# Tuning a nanobody against the SRP54 helical bundle protein from Bacillota

The target is a signal recognition particle SRP54 helical bundle domain-containing protein from unclassified Bacillota, possibly just one domain of it.

Target sequence: MGLFEDMERLKLRFLTAFEGLARRGVISEDDLTEIIDLVDRLDELSEEEIREKLGRFIPGDTDAHPA

Starting nanobody (VHH): QVQLVESGGGLVQAGGSLRLSCAASGNIFGLSIIGWYRQTPGSQRELVATIYSYRRKFAGNTNYVDSVKGRFTISGDNAKNTVYLQMSSLKPEDTAVYYCNLDSVDQDTGEEYDYWGQGTQVTVSS

Predicted complex (target, then binder):
């Protein structure tokens, strides 16, 4: 099993958790689409960009007003 | 159930092109990754290219193993529920049986499903 395959399977498993959140209404379908795109491009993004773009989906990192 | 049927393999001269097709039947729900693998005798299967599918739509999110970048292109046709692998600038080392794979997670149960086609032979002569 090569590194490329391992990475692609890990991406799917990681994204499955976010799909579950979208099904339960915790995040929107648009949010999920954005997350899929971000995960697929992780090697093109800086750590700061990743934190900025994914931070709103992780408790304690969001800029949105918590309610 | 999902069934995958590959086609488009054959014999081609080095430098030539082929397009493989993977027709999917059945219900594909949720997030899936569709991949083309290849295998030569005595070796393990190698993932070559992937495309994501969400809600029966093939996204533009594609990835390739380094050895085929710039030569192979994976794409999907939502209307035909079919994934293609366009192979160009073929080399003898691309000779293999090519398999279509769908890796999916059932949204209701969380179970993971792994579906494979029967494979199609690609032979590249020097």

The site is helical. Target L12, L15, L32 and I36 offer a hydrophobic surface, with F4 off to one side. Around it lie acidic E5, E8, E19, E29 and D40, and basic R9, K11, R13, R23 and R24. The nanobody meets the site with all three CDRs and several framework residues.

Numbering is sequential along each chain, with no antibody scheme applied. All structures and binding effects here are model predictions, so experiments could disagree. Each mutant is built on and compared with the best design so far, called the parent sequence.

## 1. G30R/Y52D/R55K

In CDR1, G30 only grazes target E19. In CDR2, Y52 rests on target L15 and R55 forms a salt bridge with target E29.

Our model suggests that this combination hinders recognition of the target. No reliable pose emerges. Putting a carboxylate beside a leucine is a plausible cost, but the three substitutions cannot be separated here.

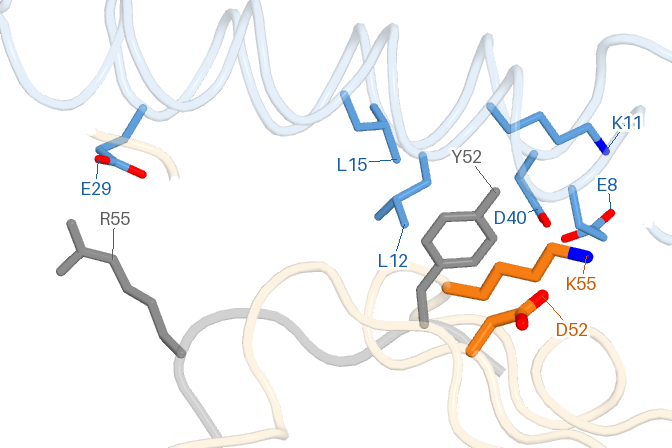
Y52D and R55K near target L12, L15 and E29, with old side chains in gray, new ones in orange and target residues in blue. These views use one predicted model apiece and draw its polar contacts as dashes; the discussion ignores those that don't recur across predictions.

## 2. Y52D/R55Y/D108W

This mutant replaces the same CDR2 partners of target L15 and E29, along with D108 in CDR3, which has no steady contact.

When binding is modelled, the substitutions hurt it, and the pose is uncertain. Y52D is shared with the first mutant, which makes it a suspect, though both also remove R55.

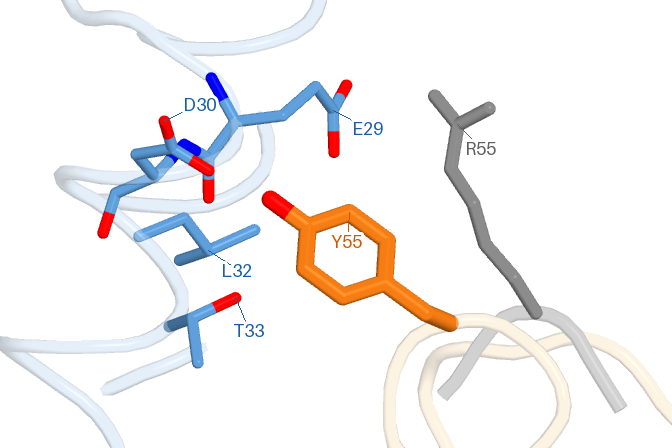
R55Y laid onto the parent's pose, near target E29, D30, L32 and T33.

## 3. D108T

Now D108, with no regular partner on the target, changes alone.

The prediction is no change in binding. Threonine finds no lasting contact either, so there is probably little to gain or lose.

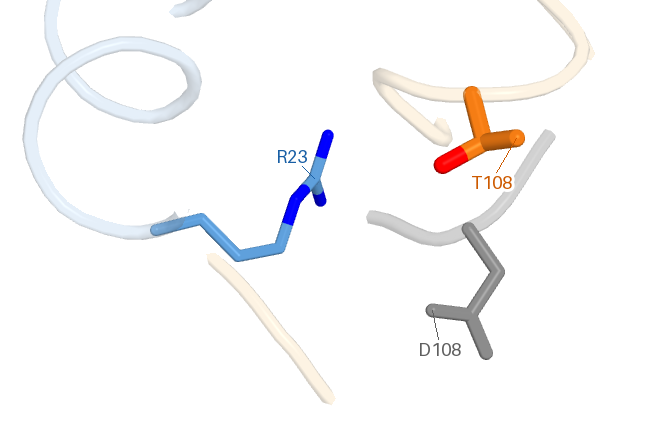
D108T, with target R23 nearby.

## 4. Y52E/Y54H/Q107E

Y52 covers target L15, while Y54 lies against target E19 and L32 and hydrogen bonds to E29. In CDR3, Q107 touches target E19 and R23, with a backbone hydrogen bond to the latter.

Our model suggests poorer recognition, and it cannot place the mutant confidently. Exchanging two CDR2 tyrosines for smaller, more polar residues may leave the target's leucines poorly covered.

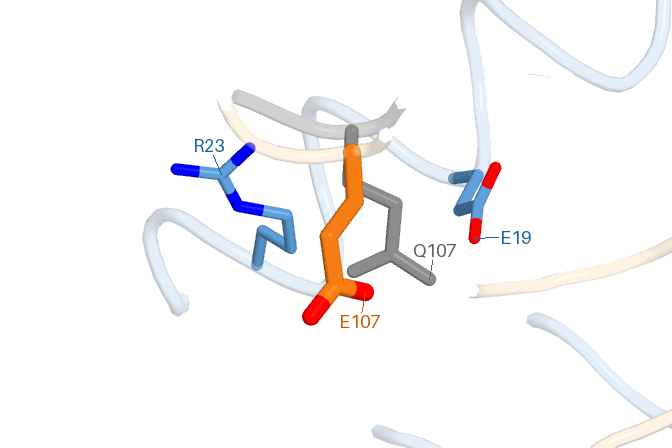
Q107E laid onto the parent's pose, beside target E19 and R23.

## 5. D103K

This reverses the charge of a CDR3 residue that pairs with target R9 and touches L12.

In the calculation, it neither helps nor hurts binding. K103 bridges to target E5 instead, while framework Y37 loses its hydrogen bond to that glutamate and framework L47 loses contact with target E5 and E8. The gain and losses may cancel.

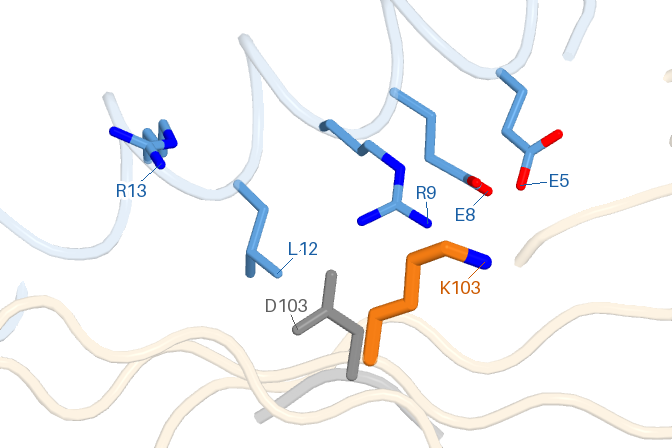
D103K among target E5, E8, R9, L12 and R13.

## 6. E112Q

E112 in CDR3 lies against target R13 and forms a salt bridge with it.

The expected result is about the same binding. This hints that the charge is dispensable, but the pose is too uncertain to say what glutamine does.

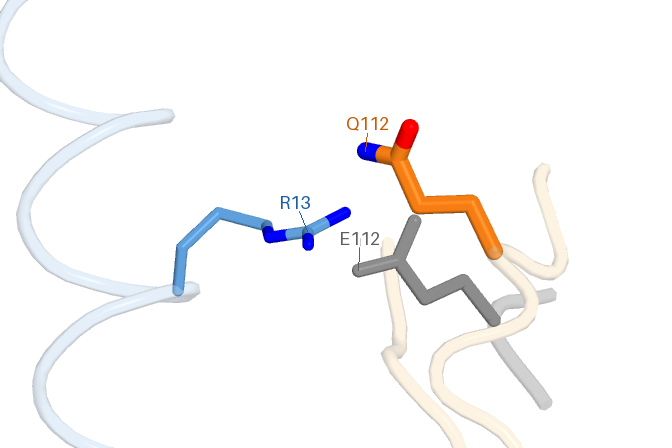
E112Q next to target R13.

## 7. Y54D

Here the only residue replaced is Y54, the partner of target E19, E29 and L32.

Our model suggests that Y54D hinders recognition, so the starting design remains the parent sequence. There is no dependable pose, but a short aspartate probably sacrifices the ring's packing while bringing negative charge near two target glutamates.

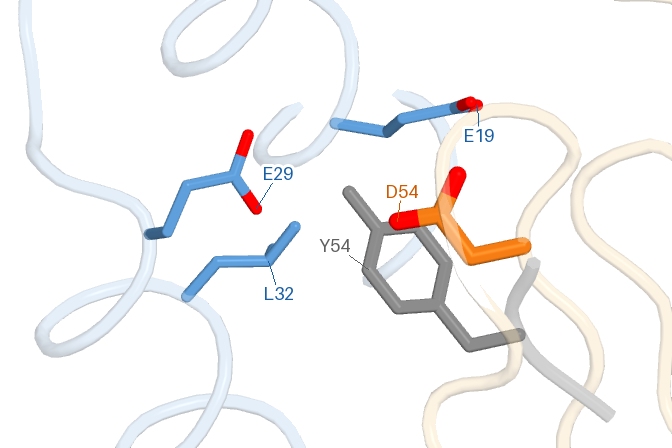
Y54D near target E19, E29 and L32.

## 8. G30R

G30 has no side chain and only brushes target E19.

Evaluated alone, G30R is predicted to help binding, and it joins the parent sequence. The arginine lies along target E19 and bridges to both E19 and E29, despite the like charge of target R23 nearby. Binder Y52 and Y54 also gain contact with target I36, and binder V105 with target R13. Added packing and charge pairing could both contribute. In hindsight, the first mutant's loss probably came from its CDR2 substitutions.

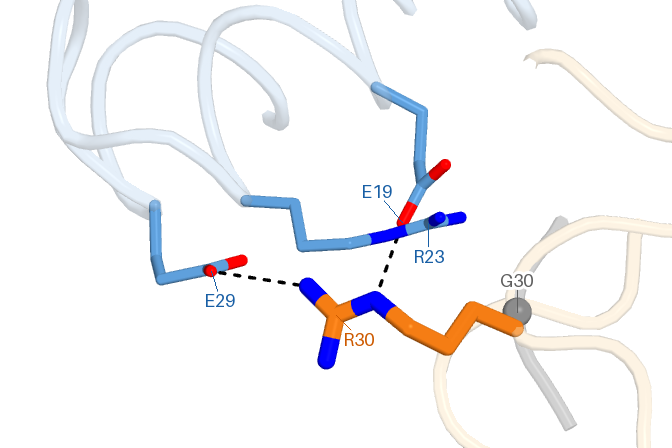
G30R with target E19, R23 and E29.

## 9. L31V/Y52F/Y54I

In the parent sequence, CDR1's L31 touches target L12, L15 and E19. Y52 contacts target L15 and I36, and Y54 contacts target L32 and I36 while hydrogen bonding to E29.

The prediction is a far better binder, and all three substitutions carry forward. V31 sits on target L15, T16 and E19, F52 spans target K11, L12 and L15, and I54 meets target I36. Binder R55 adds a salt bridge to target E19, while binder R30 loses its bridge to target E29.

Shedding two hydroxyls and some bulk may let the loops fit the hydrophobic surface more closely, though no single substitution can take the credit.

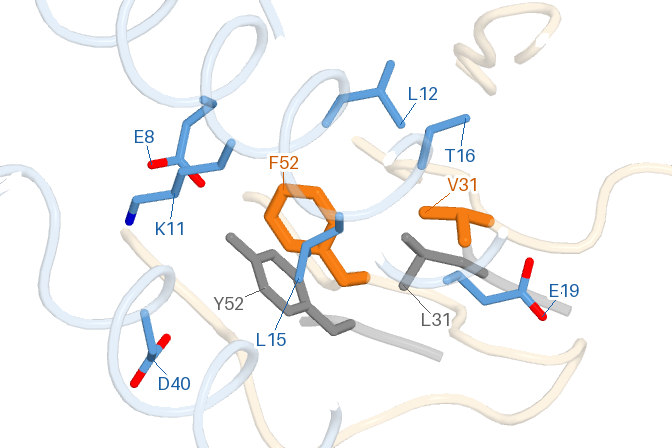
L31V and Y52F with target residues including K11, L12, L15, T16 and E19.

## 10. I33L/D103L/Q107E

I33 in CDR1 contacts target E8 and L12. D103 pairs with target R9 and touches L12, and Q107 hydrogen bonds to target R23.

Our model suggests that this set enhances recognition, making it the new parent sequence. L33 keeps the same partners, and L103 rests against target R9 and L12 without a salt bridge. E107 bridges to target R23 and R24, although target E19 is close, and binder I54 gains target L15. The benefit may come from the new charge pairs, the more hydrophobic cover over target L12, or both.

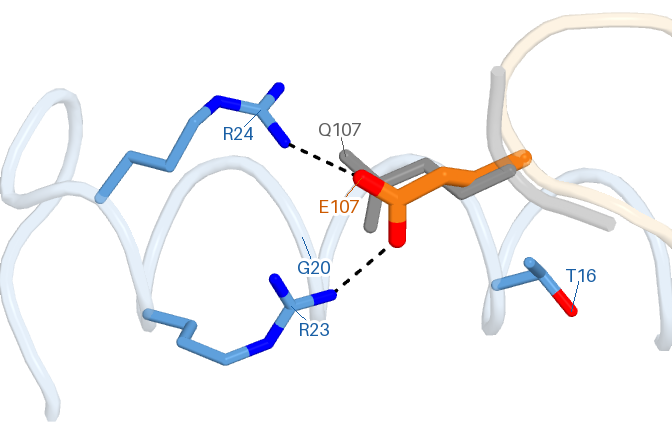
Q107E near target T16, G20, R23 and R24.

## 11. S104K

S104 in CDR3 makes only glancing contact with target L12.

Modelled binding is neither helped nor hurt. Lysine touches that leucine just as lightly, suggesting that its extra length goes unused.

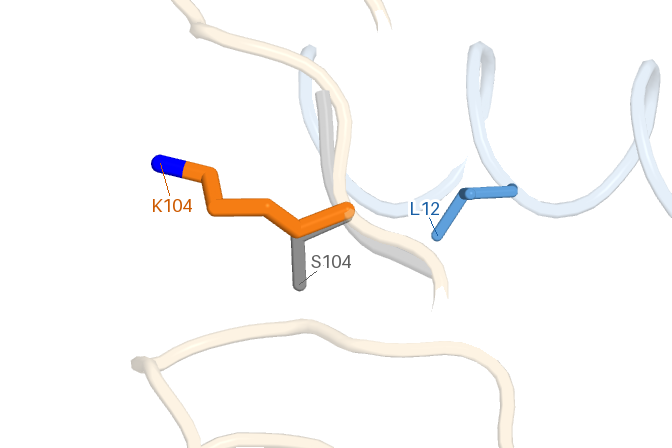
S104K beside target L12.

## 12. R30M/I54E/L103R

R30 pairs with target E19 and touches R23, I54 contacts target L15 and I36, and L103 covers target R9 and L12.

The computed result is no real change in binding, so the parent sequence stays. M30 still touches target E19, and E54 still reaches target I36. R103 keeps leucine's contacts and adds a bridge to target E5, at the price of like charge near R9. Binder E112 loses its bridge to target R13.

An acid at position 54 is therefore tolerable in this setting, perhaps because glutamate is long enough to keep some packing.

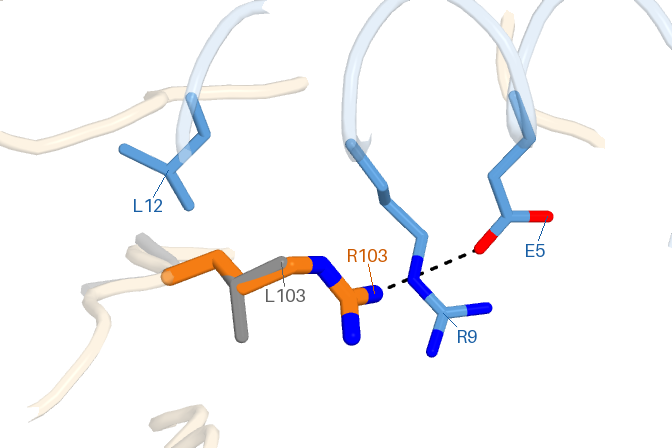
L103R with target E5, R9 and L12.

## 13. R30L/L103K/E107Q

R30 lies against target E19 and R23, L103 against target R9 and L12, and E107 pairs with target R23 and R24.

Our model suggests that recognition is essentially unaffected. L30 keeps both neighbours, K103 retains only target R9, and Q107 merely skims the surface. With methionine and leucine both tolerated, position 30 may need bulk more than charge. The E107 salt bridges also look dispensable in this combination.

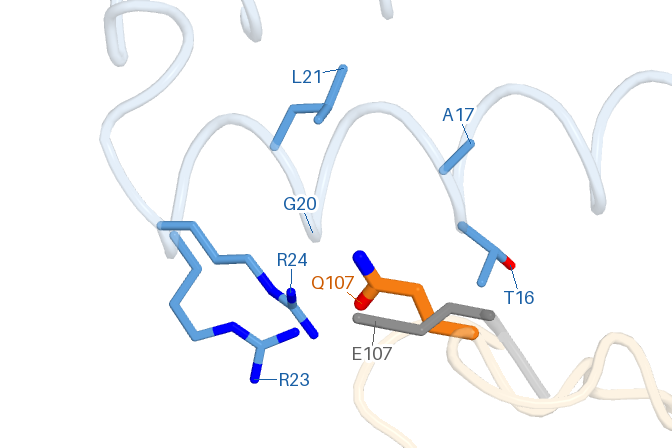
E107Q near target T16, A17, G20, L21, R23 and R24.

## 14. S32A

S32 in CDR1 scarcely reaches target L12.

In the model, removing its hydroxyl neither helps nor hurts binding. Alanine's contact is equally faint, so this side chain probably contributes little.

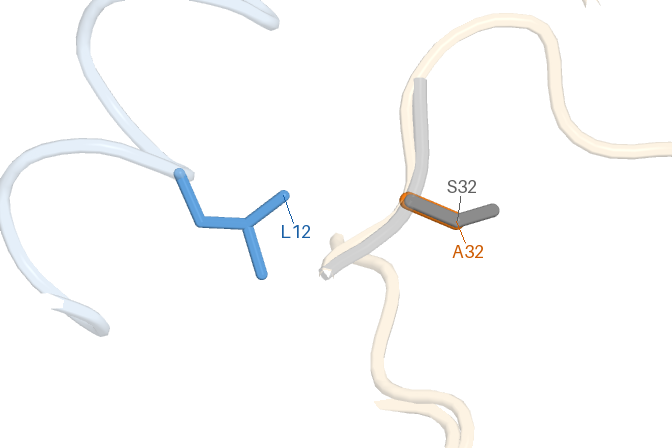
S32A beside target L12.

## 15. F29G

F29 belongs to CDR1 but has no consistent contact with the target.

The prediction is unchanged binding. Glycine makes no steady contact either, which fits a position outside the interface.

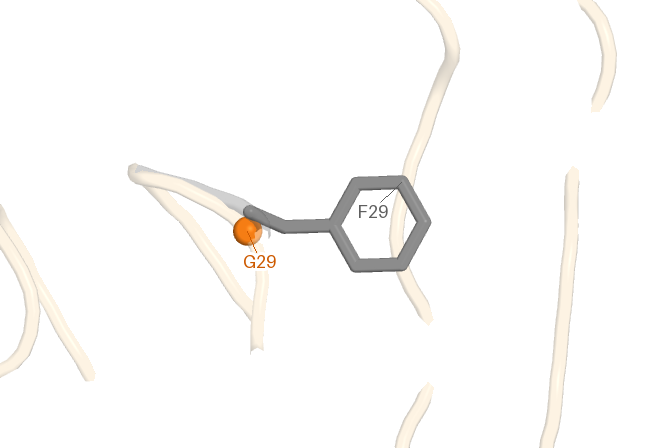
F29G, with no target residue close enough to draw.

## 16. T50K/F52V/E107S

T50 in CDR2 touches and hydrogen bonds to target E8. F52 covers target K11, L12 and L15, and E107 bridges to target R23 and R24.

Our model suggests that these substitutions hinder recognition, and they are dropped. K50 gains a salt bridge to target E8, but V52 reaches only target L15, and S107 loses both arginine partners. Binder I54 also slips off target L15. Since mutant 13 tolerates losing the E107 bridges, the missing ring is a likelier cause, although lysine at 50 may carry its own cost.

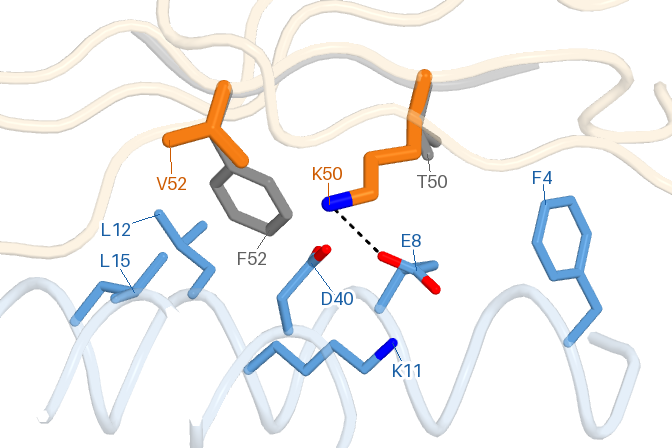
F52V and T50K with target residues including E8, K11, L12 and L15.

## 17. L33Y/F52Y/L103V

All three residues touch target L12. L33 also meets target E8, F52 meets target K11 and L15, and L103 meets target R9.

Computed binding comes out about level, so the parent sequence is kept. Those contacts all survive, while Y33 adds target R9 and Y52 hydrogen bonds to target E8, including its backbone. The new bonds may only repay the cost of taking polar groups out of water. This also cautions against crediting mutant 9's gain to the loss of the hydroxyl at 52.

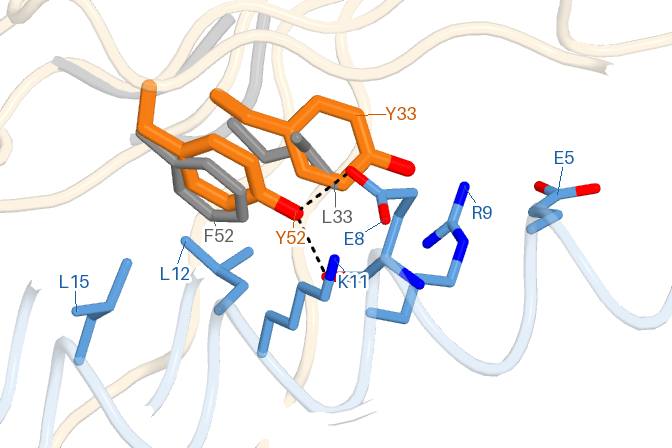
F52Y and L33Y among target E5, E8, R9, K11, L12 and L15.

## 18. R55G

R55 lies against target E19 and forms salt bridges with both E19 and E29.

The predicted outcome is no change in binding. Glycine loses both bridges and hardly touches target E19, so the contacts do not explain this tolerance.

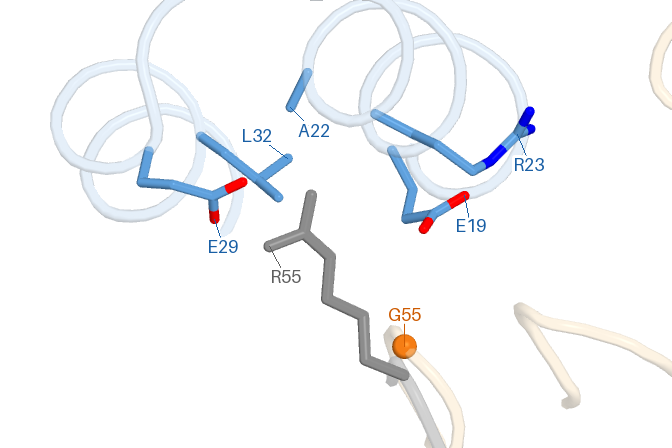
R55G near target E19, A22, R23, E29 and L32.

## 19. S32D/L103Q/E112I

S32 grazes target L12, L103 rests on target R9 and L12, and E112 bridges to target R9 and R13.

Our model suggests that this mutant leaves recognition about the same, and it is not carried forward. D32 stays peripheral, Q103 hydrogen bonds to target R9, and I112 leans on target R13. These contacts may replace what is lost, or the original ones may matter little.

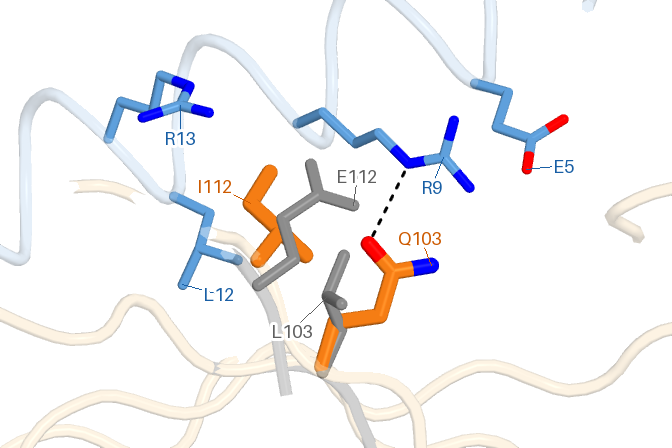
L103Q and E112I with target E5, R9, L12 and R13.

## What this target wants from a binder

The best design is mutant 10, which carries G30R/L31V/I33L/Y52F/Y54I/D103L/Q107E and is predicted to bind far better than the start, with a confidently modelled interface.

Final sequence: QVQLVESGGGLVQAGGSLRLSCAASGNIFRVSLIGWYRQTPGSQRELVATIFSIRRKFAGNTNYVDSVKGRFTISGDNAKNTVYLQMSSLKPEDTAVYYCNLLSVDEDTGEEYDYWGQGTQVTVSS

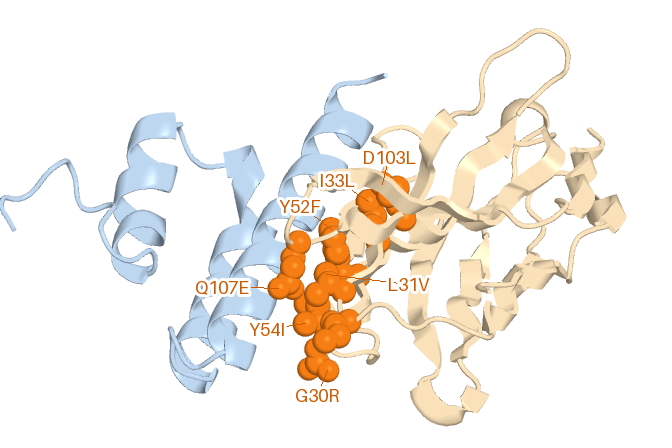
The final complex, with the target in pale blue, the binder in pale orange and side chains that differ from the start as orange spheres.

The predictions favor hydrophobic cover over target L12, L15 and I36. On the binder, that means an aromatic ring at 52, supported by valine at 31 and isoleucine at 54, the trio behind the largest gain. Leucine or tyrosine fits at 33. Position 30 does better with arginine than glycine against target E19, and methionine or leucine also serves in the combinations tried.

Binder Y37, L47, T50, N61, N63 and V65 engage target F4, E5, E8 and D40, although none is tested alone.

Salt bridges appear more negotiable. Binder R55, E107 and E112 all complement nearby target charges, yet each can be replaced in at least one mutant without a predicted loss. Position 103 accepts varied chemistry, and the substitutions tried at 29, 32 and 104, like D108T, make little difference.

The predictions argue against aspartate at 54 and against giving up the ring at 52. Every mutant with an acid or valine at 52 is modelled as worse, though always alongside other substitutions.